A nanobody against a Bacillota single-stranded DNA-binding protein

The nanobody covers a patch of a Bacillota single-stranded DNA-binding protein where a glutamate-rich helix lies beside the C-terminal strand. Hydrophobic side chains sit among the charged ones, and short loops border the site.

Target sequence: MENNHVELKGTLTRNIEVSKSQKGNSFTKFTLKCLRDDQGTRFDYVGCIAFSEIAEELEKVGTSNTKFKIIGNLQTSSYKKDDQKIYSMNVVVESFELSNE

Starting nanobody: EVKLVESGGGLVQPGGSLRLSCAASGFTFSTYYMAWYRQTPGKQRDLVADIAGDKYTNYGDSVKGRFTISRDNTKNTVYLQMNSLKPEDTAVYYCTAQKYIYNPNYKPPPSWGQGTQVTVSS

In silico complex, binder last:
């Protein structure tokens, strides 16, 4: 999407695990460890989510320390906890490829 | 340029075993989807087995339990161990390589080896 476009390259912190929604749709939430600086000493841990066929394809190859390049968009969500609205932001995956570092 | 060279084919009796090898070069081997296909005369090429990443393998129904795909990233080689061979397994076996990518708007075409003949006959 031109108005909302994210490209990330990073490393999985855990194996991809696909879950099913109540309607039976596949999804997975995962964290991508992204390098922040050239010295390799700072990282960003970026929350990502994938749905349907994308989630299933990620599960096929995604294990701890697998490297991906992903293209997606930022989306927010919220939920209530203890009378407070809690916000989160995730990259929703549109496409991916295995990365060669 | 992607280069795939199959070897290990030959003539074998029913119930025998063969191990096919496919030596690969010209790409980053560990990030590719690799597969074996086979073709009998007058028929389409059929998927035999494929492998990607660290854990993904899949097999055609007619070879499950008899064939095993594996790979060695240090040798840039994919293998097909074929046990309990049957005359129906007679075919030319092809190695393929394809970049592992999911993109709804783009699918890179696979690269193909030249094939190795497997003949299972009494």
């Amino acid at each position: 999407m031109e108005n909302n476009h994210v490209e990330l390259k990073g490393t999985l912190t855990r194996n991809i695990e696909v879950s099913k929604s109540q309607k039976g749709n596949s999804f997975t939430k995962f964290t991508l460890k992204c390098l922040r600086d050239d010295q390799g000493t700072r990282f960003d841990y970026v929350g990502c989510i994938a749905f349907s066929e994308i989630a299933e394809e990620l599960e096929k190859v995604g294990t701890s320390n697998t490297k991906f390049k992903i293209i997606g968009n930022l989306q927010t969500s919220s939920y209530k906890k203890d009378d407070q609205k809690i916000y989160s932001m995730n990259v929703v995956v549109e496409s991916f490829e295995l990365s060669n570092e | 340029e992607v280069k795939l060279v199959e070897s290990g084919g030959g003539l074998v009796q029913p119930g025998g075993s063969l191990r096919l090898s496919c030596a690969a070069s010209g790409f980053t081997f560990s990030t590719y989807y690799m597969a074996w296909y086979r073709q009998t005369p007058g028929k389409q090429r059929d998927l035999v087995a494929d492998i990607a990443g660290d854990k993904y393998t899949n097999y055609g129904d007619s070879v499950k339990g008899r064939f095993t795909i594996s790979r060695d990233n240090t040798k840039n080689t994919v293998y097909l161990q074929m046990n309990s061979l049957k005359p129906e397994d007679t075919a030319v076996y092809y190695c393929t390589a394809q970049k592992y990518i999911y993109n709804p708007n783009y699918k890179p075409p696979p690269s193909w080896g030249q094939g190795t003949q497997v003949t299972v006959s009494s």

Numbering runs sequentially along each chain, not by an antibody scheme. All structures and binding changes here are computed predictions, not measurements.

At the start, the binder's CDR1 loop meets target Leu98, Ser99 and Asn100, while CDR2 meets target Glu59, Lys60 and Thr63. CDR3 runs along the target strand and reaches across to the helix. Each design adds mutations to the running best and is compared with it.

1. Q: What do Phe29→Val and Lys99→Arg do to the starting nanobody?

A: Predicted affinity rises, and both mutations carry forward. Binder position 29 has no stable target contact before or after, and Arg99 forms a salt bridge to target Glu97 just as lysine does. Binder Lys55 gains packing on target Lys60, but other contacts are lost, so the cause is unclear.

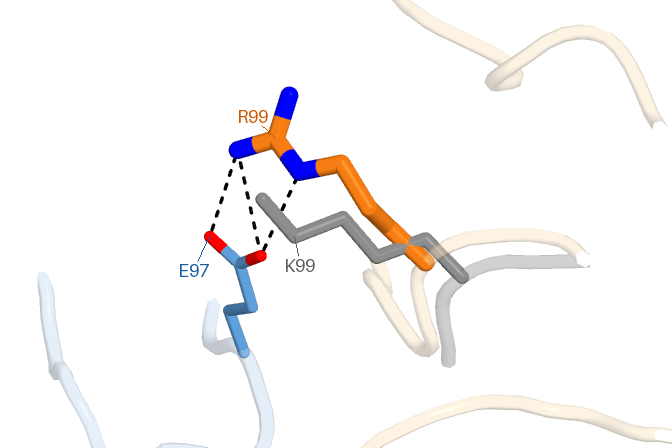
Lys99→Arg beside target Glu97, with the old side chain gray, the new one orange and the target blue. Dashes in these pictures mark polar contacts in a single prediction; the discussion ignores those that don't recur across predictions.

2. Q: How does a design with Thr28→Leu, Gly53→Ile and Tyr100→Lys fare?

A: It comes out far behind in the prediction, with no reliable placement on the target. In the running best, binder Thr28 hydrogen-bonds to target Asn100, Gly53 grazes target Val61 and Leu98, and Tyr100 packs against target Val61, Phe96 and Leu98. Lysine may suit that hydrophobic patch poorly and isoleucine may crowd it, but the effects cannot be separated.

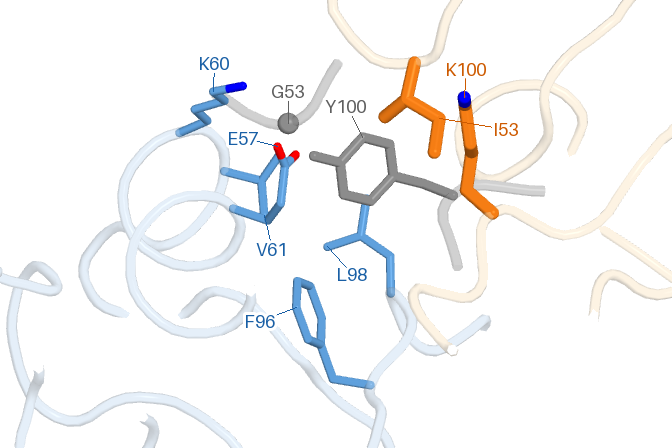
Tyr100→Lys and Gly53→Ile near target Glu57, Val61, Phe96 and Leu98.

3. Q: What follows from Thr31→Asn with Lys55→Val?

A: Predicted affinity falls, so neither is kept. Binder Asn31 retains threonine's packing and adds a hydrogen bond to the backbone of target Asn100. Binder Val55 still touches target Thr63 but loses lysine's hydrogen bond to the target Glu59 backbone and its packing on Lys60. Losing that long, polar reach may outweigh the new bond.

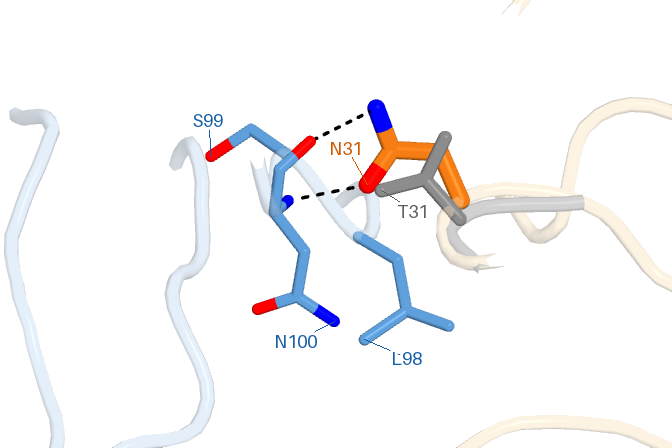
Thr31→Asn beside target Leu98, Ser99 and Asn100.

4. Q: Where do Thr28→Asp, Tyr33→Arg and Ile101→Ser leave the binder?

A: It comes out ahead in the prediction and becomes the running best. Binder Asp28 keeps the hydrogen bond to target Asn100, Ser101 still rests against target Glu97, and position 33 remains without a lasting contact. Binder Arg99 and Tyr100 gain hydrogen bonds to the backbones of target Leu98 and Glu57, respectively, though some contacts elsewhere lapse. The smaller serine may let CDR3 settle closer, but no mutation is isolated.

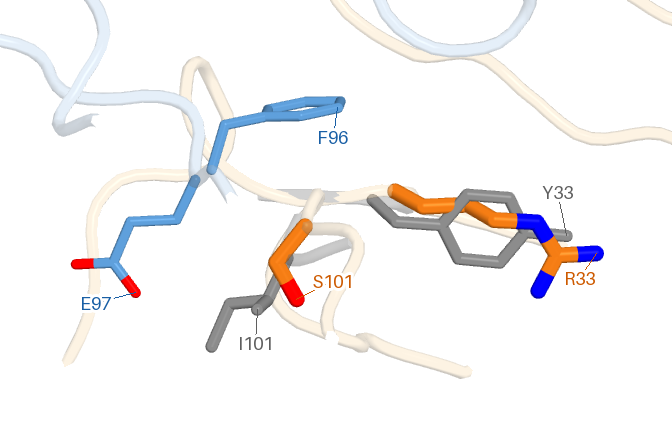
Ile101→Ser and Tyr33→Arg, with target Phe96 and Glu97.

5. Q: What is the effect of Ala52→Trp and Ser101→Thr?

A: Predicted affinity falls sharply, no dependable complex emerges, and both are dropped. Binder Ala52 only brushes target Val61, so a bulky indole there may not fit. Threonine also adds a branch where binder Ser101 meets target Glu97. Either could be responsible.

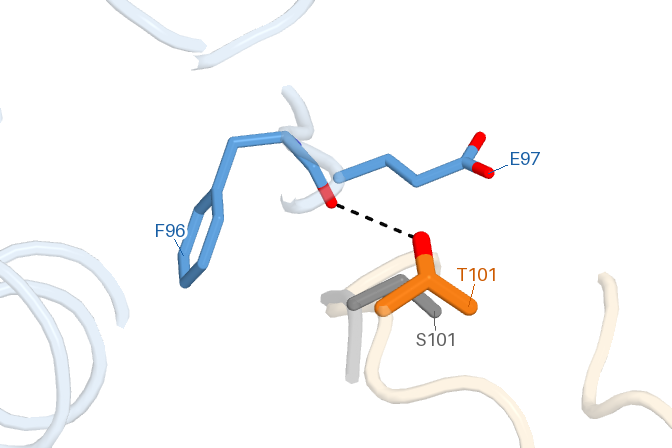
Ser101→Thr beside target Phe96 and Glu97.

6. Q: How do Lys55→Asn and Tyr100→Met compare with the running best?

A: The design comes out far behind in the prediction, and its position on the target is uncertain. Asparagine is shorter than the lysine that reaches the target Glu59 backbone. Methionine is hydrophobic but lacks tyrosine's ring and hydroxyl, which plausibly serve the packing on target Phe96 and the hydrogen bonding to Glu57. Neither mutation is kept.

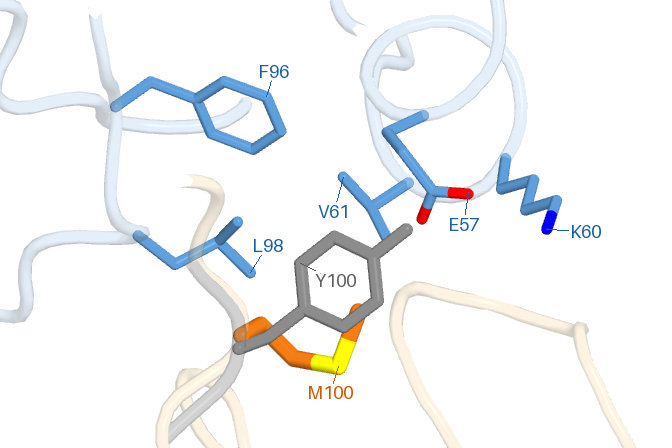
Tyr100→Met among target Glu57, Val61, Phe96 and Leu98.

7. Q: What happens with Arg99→Lys alone?

A: Predicted affinity rises, and lysine returns to the running best. It keeps the packing on target Glu97 and the hydrogen bond to the target Leu98 backbone, while the salt bridge disappears, so the contacts do not explain the gain. This suggests that design 1 benefits from Val29, or that the preference at binder position 99 depends on its surroundings.

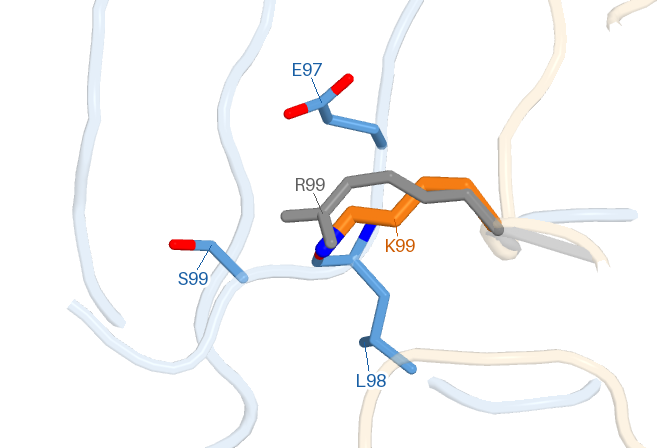
Arg99→Lys beside target Glu97, Leu98 and Ser99.

8. Q: What comes of Pro108→Ala and Pro110→Glu, further along CDR3?

A: The pair comes out ahead in the prediction and carries forward. Neither position holds a persistent target contact before or after. Proline restricts the backbone, so replacing it may help the loop adopt its bound shape, though the contacts offer no evidence for this.

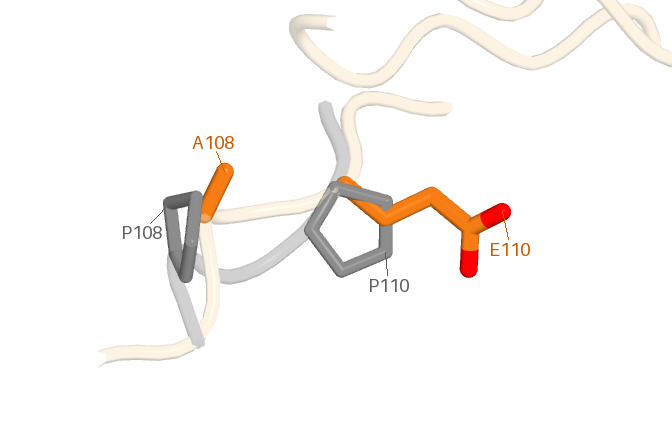
Pro108→Ala and Pro110→Glu, with no target residue near enough to draw.

9. Q: How does the binder respond to Asp28→Gln, Gly53→Arg and Tyr56→Arg?

A: Predicted affinity falls steeply, with no trustworthy binding arrangement, and the running best stands. The mutations replace a hydrogen-bond partner of target Asn100, a glycine close to target Val61 and Leu98, and a ring lying against target Lys60. Binder Arg53 may lack room and Arg56 may repel that lysine, even on a largely acidic surface.

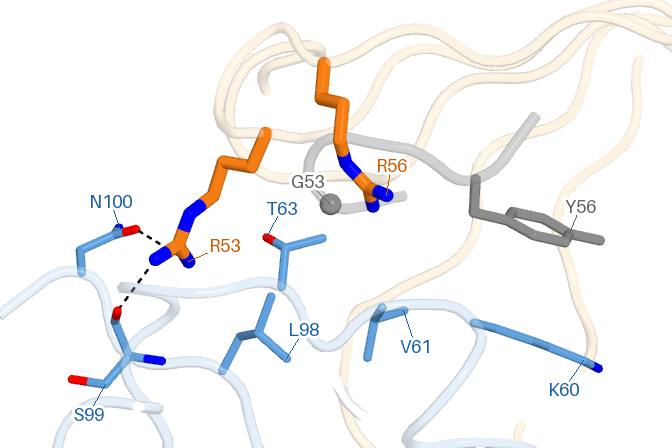
Gly53→Arg and Tyr56→Arg near target Lys60, Val61, Thr63 and Leu98.

10. Q: What do Asp28→Ser and Tyr100→Asp do together?

A: They come out far behind in the prediction and are discarded. Binder Ser28 loses the hydrogen bond to target Asn100. Binder Asp100 keeps its backbone pairing and packing with target Leu98 but loses target Glu57, Val61 and Phe96. A short carboxylate probably suits neither the hydrophobic patch nor the neighboring glutamate.

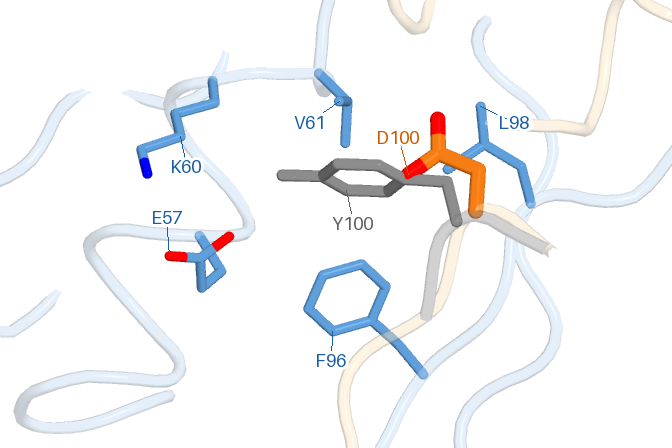
Tyr100→Asp among target Glu57, Val61, Phe96 and Leu98.

11. Q: What if Ser101→Ile and Ala108→Pro restore two starting residues?

A: Predicted affinity falls a long way, so serine and alanine stay. Binder Ile101 still touches target Glu97, and Pro108 has no stable contact. However, binder Lys99 loses its packing on target Glu97, and Tyr100 its hydrogen bond to the target Glu57 backbone. This mirrors design 4, hinting that these positions influence how CDR3 seats, though their shares are unknown.

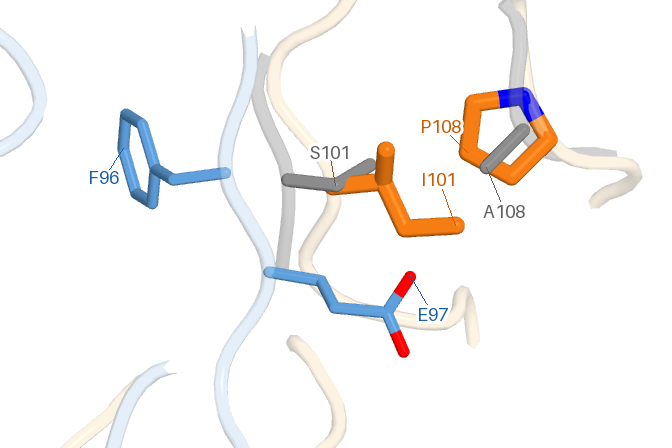
Ser101→Ile and Ala108→Pro, with target Phe96 and Glu97.

12. Q: How do Tyr100→Met and Tyr102→Trp fare?

A: This design comes out far behind in the prediction and is set aside. Binder Trp102 retains tyrosine's contacts with target Glu53, Ile54 and Phe96 and adds packing on Glu57. Binder Met100 holds target Val61 and Leu98 but loses Phe96 and the hydrogen bonds to Glu57. The contacts point to methionine as the likelier cause.

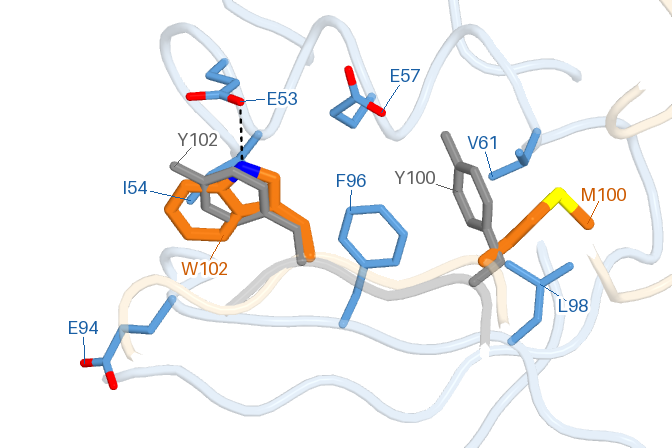
Tyr102→Trp and Tyr100→Met near target Glu53, Ile54, Glu57, Val61, Phe96 and Leu98.

13. Q: What results from Pro104→Arg and Glu110→Arg?

A: Predicted affinity is essentially unchanged, and the running best stays. Binder position 104 loses a marginal contact with target Glu94, while position 110 still has no lasting partner. Tolerance of the charge reversal suggests that design 8 does not depend on glutamate's negative charge.

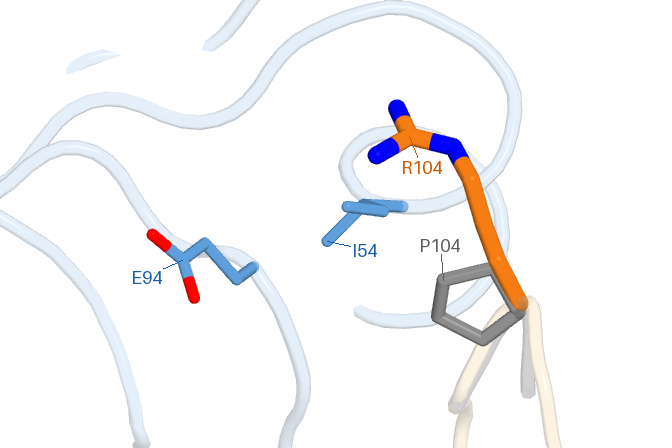
Pro104→Arg, with target Ile54 and Glu94.

14. Q: Where does a design with Lys99→Ser and Pro104→Tyr land?

A: It comes out far behind in the prediction, cannot be placed reliably, and is dropped. Serine probably lacks the length with which binder Lys99 lies along target Glu97 and reaches the Leu98 backbone. Binder position 104 accepts arginine in design 13, which casts suspicion on the serine without clearing the tyrosine.

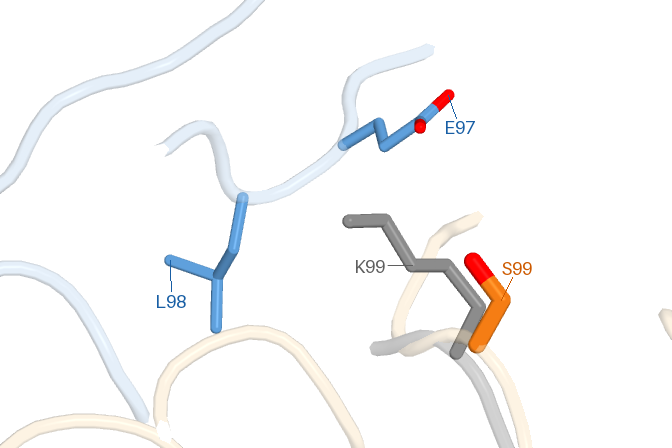
Lys99→Ser beside target Glu97 and Leu98.

15. Q: What is the outcome of Asp54→Ser with Lys99→Arg?

A: Predicted affinity falls, and neither carries forward. Binder Ser54 turns a faint contact with target Thr63 into a hydrogen bond, and Arg99 makes the same contacts as lysine. These contacts do not account for the loss, but it agrees with the preference for lysine in design 7.

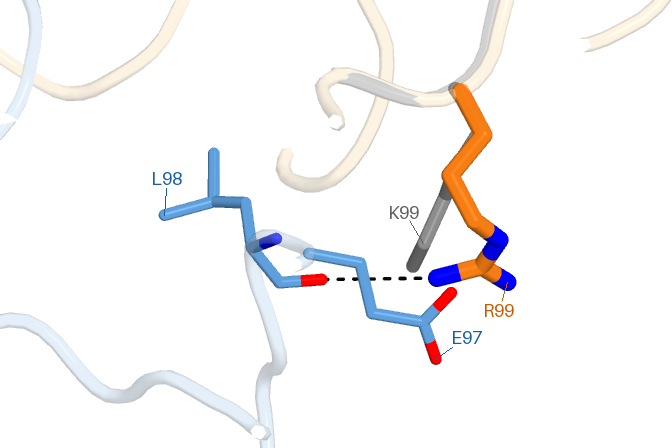
Lys99→Arg beside target Glu97 and Leu98.

16. Q: What do Thr31→Ser and Tyr102→Val bring?

A: Predicted affinity falls heavily, leaving the running best in place. Binder Ser31 loses packing on target Asn100. Binder Val102 keeps the backbone pairing with target Phe96 and touches Glu57, but gives up Glu53 and Ile54, and neighboring CDR3 contacts also slip. Valine seems too short and nonpolar to replace tyrosine, although Ser31 may contribute.

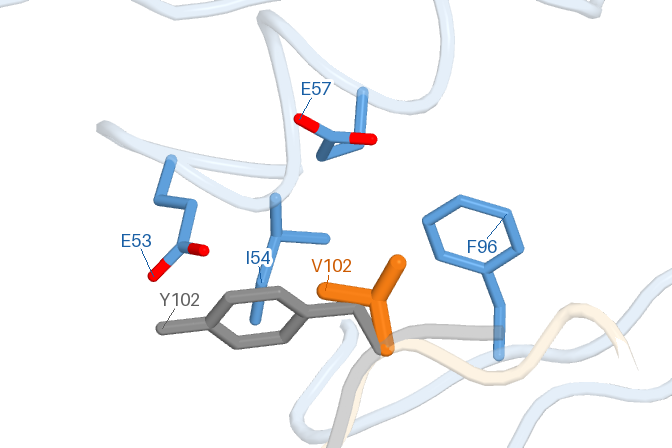
Tyr102→Val among target Glu53, Ile54, Glu57 and Phe96.

The overall best is design 8, far ahead of the start in predicted affinity. It carries Thr28→Asp, Phe29→Val, Tyr33→Arg, Ile101→Ser, Pro108→Ala and Pro110→Glu.

Final nanobody: EVKLVESGGGLVQPGGSLRLSCAASGFDVSTYRMAWYRQTPGKQRDLVADIAGDKYTNYGDSVKGRFTISRDNTKNTVYLQMNSLKPEDTAVYYCTAQKYSYNPNYKAPESWGQGTQVTVSS

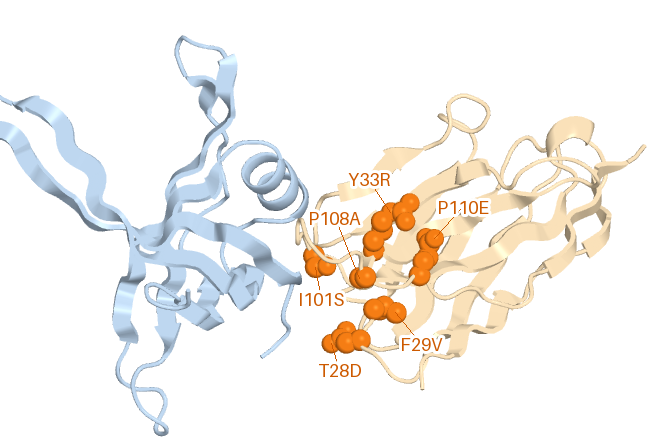
The final complex, with the target pale blue, the binder pale orange and side chains that differ from the start as orange spheres.

The predictions favor a CDR3 that pairs its backbone with target Phe96 and Leu98 and extends large aromatic side chains toward the helix. Binder Tyr100 covers target Val61, Phe96 and Leu98 while hydrogen-bonding to Glu57. Binder Tyr102 covers target Ile54 and Phe96 while hydrogen-bonding to Glu53. Beside them, lysine is favored over arginine at binder position 99 in the final setting.

Around this core, the favored binder keeps Asp28 and Thr31 against the target's C-terminal loop, and the long Lys55 and aromatic Tyr56 at the helix end. A small Ser101 and non-proline residues at 108 and 110 accompany predicted gains, though only in combinations. The predictions disfavor designs that remove the ring at binder position 100 or 102, shorten Lys55 or Lys99, or put bulky side chains at Ala52 or Gly53, with the caution that each of these changes comes alongside other mutations.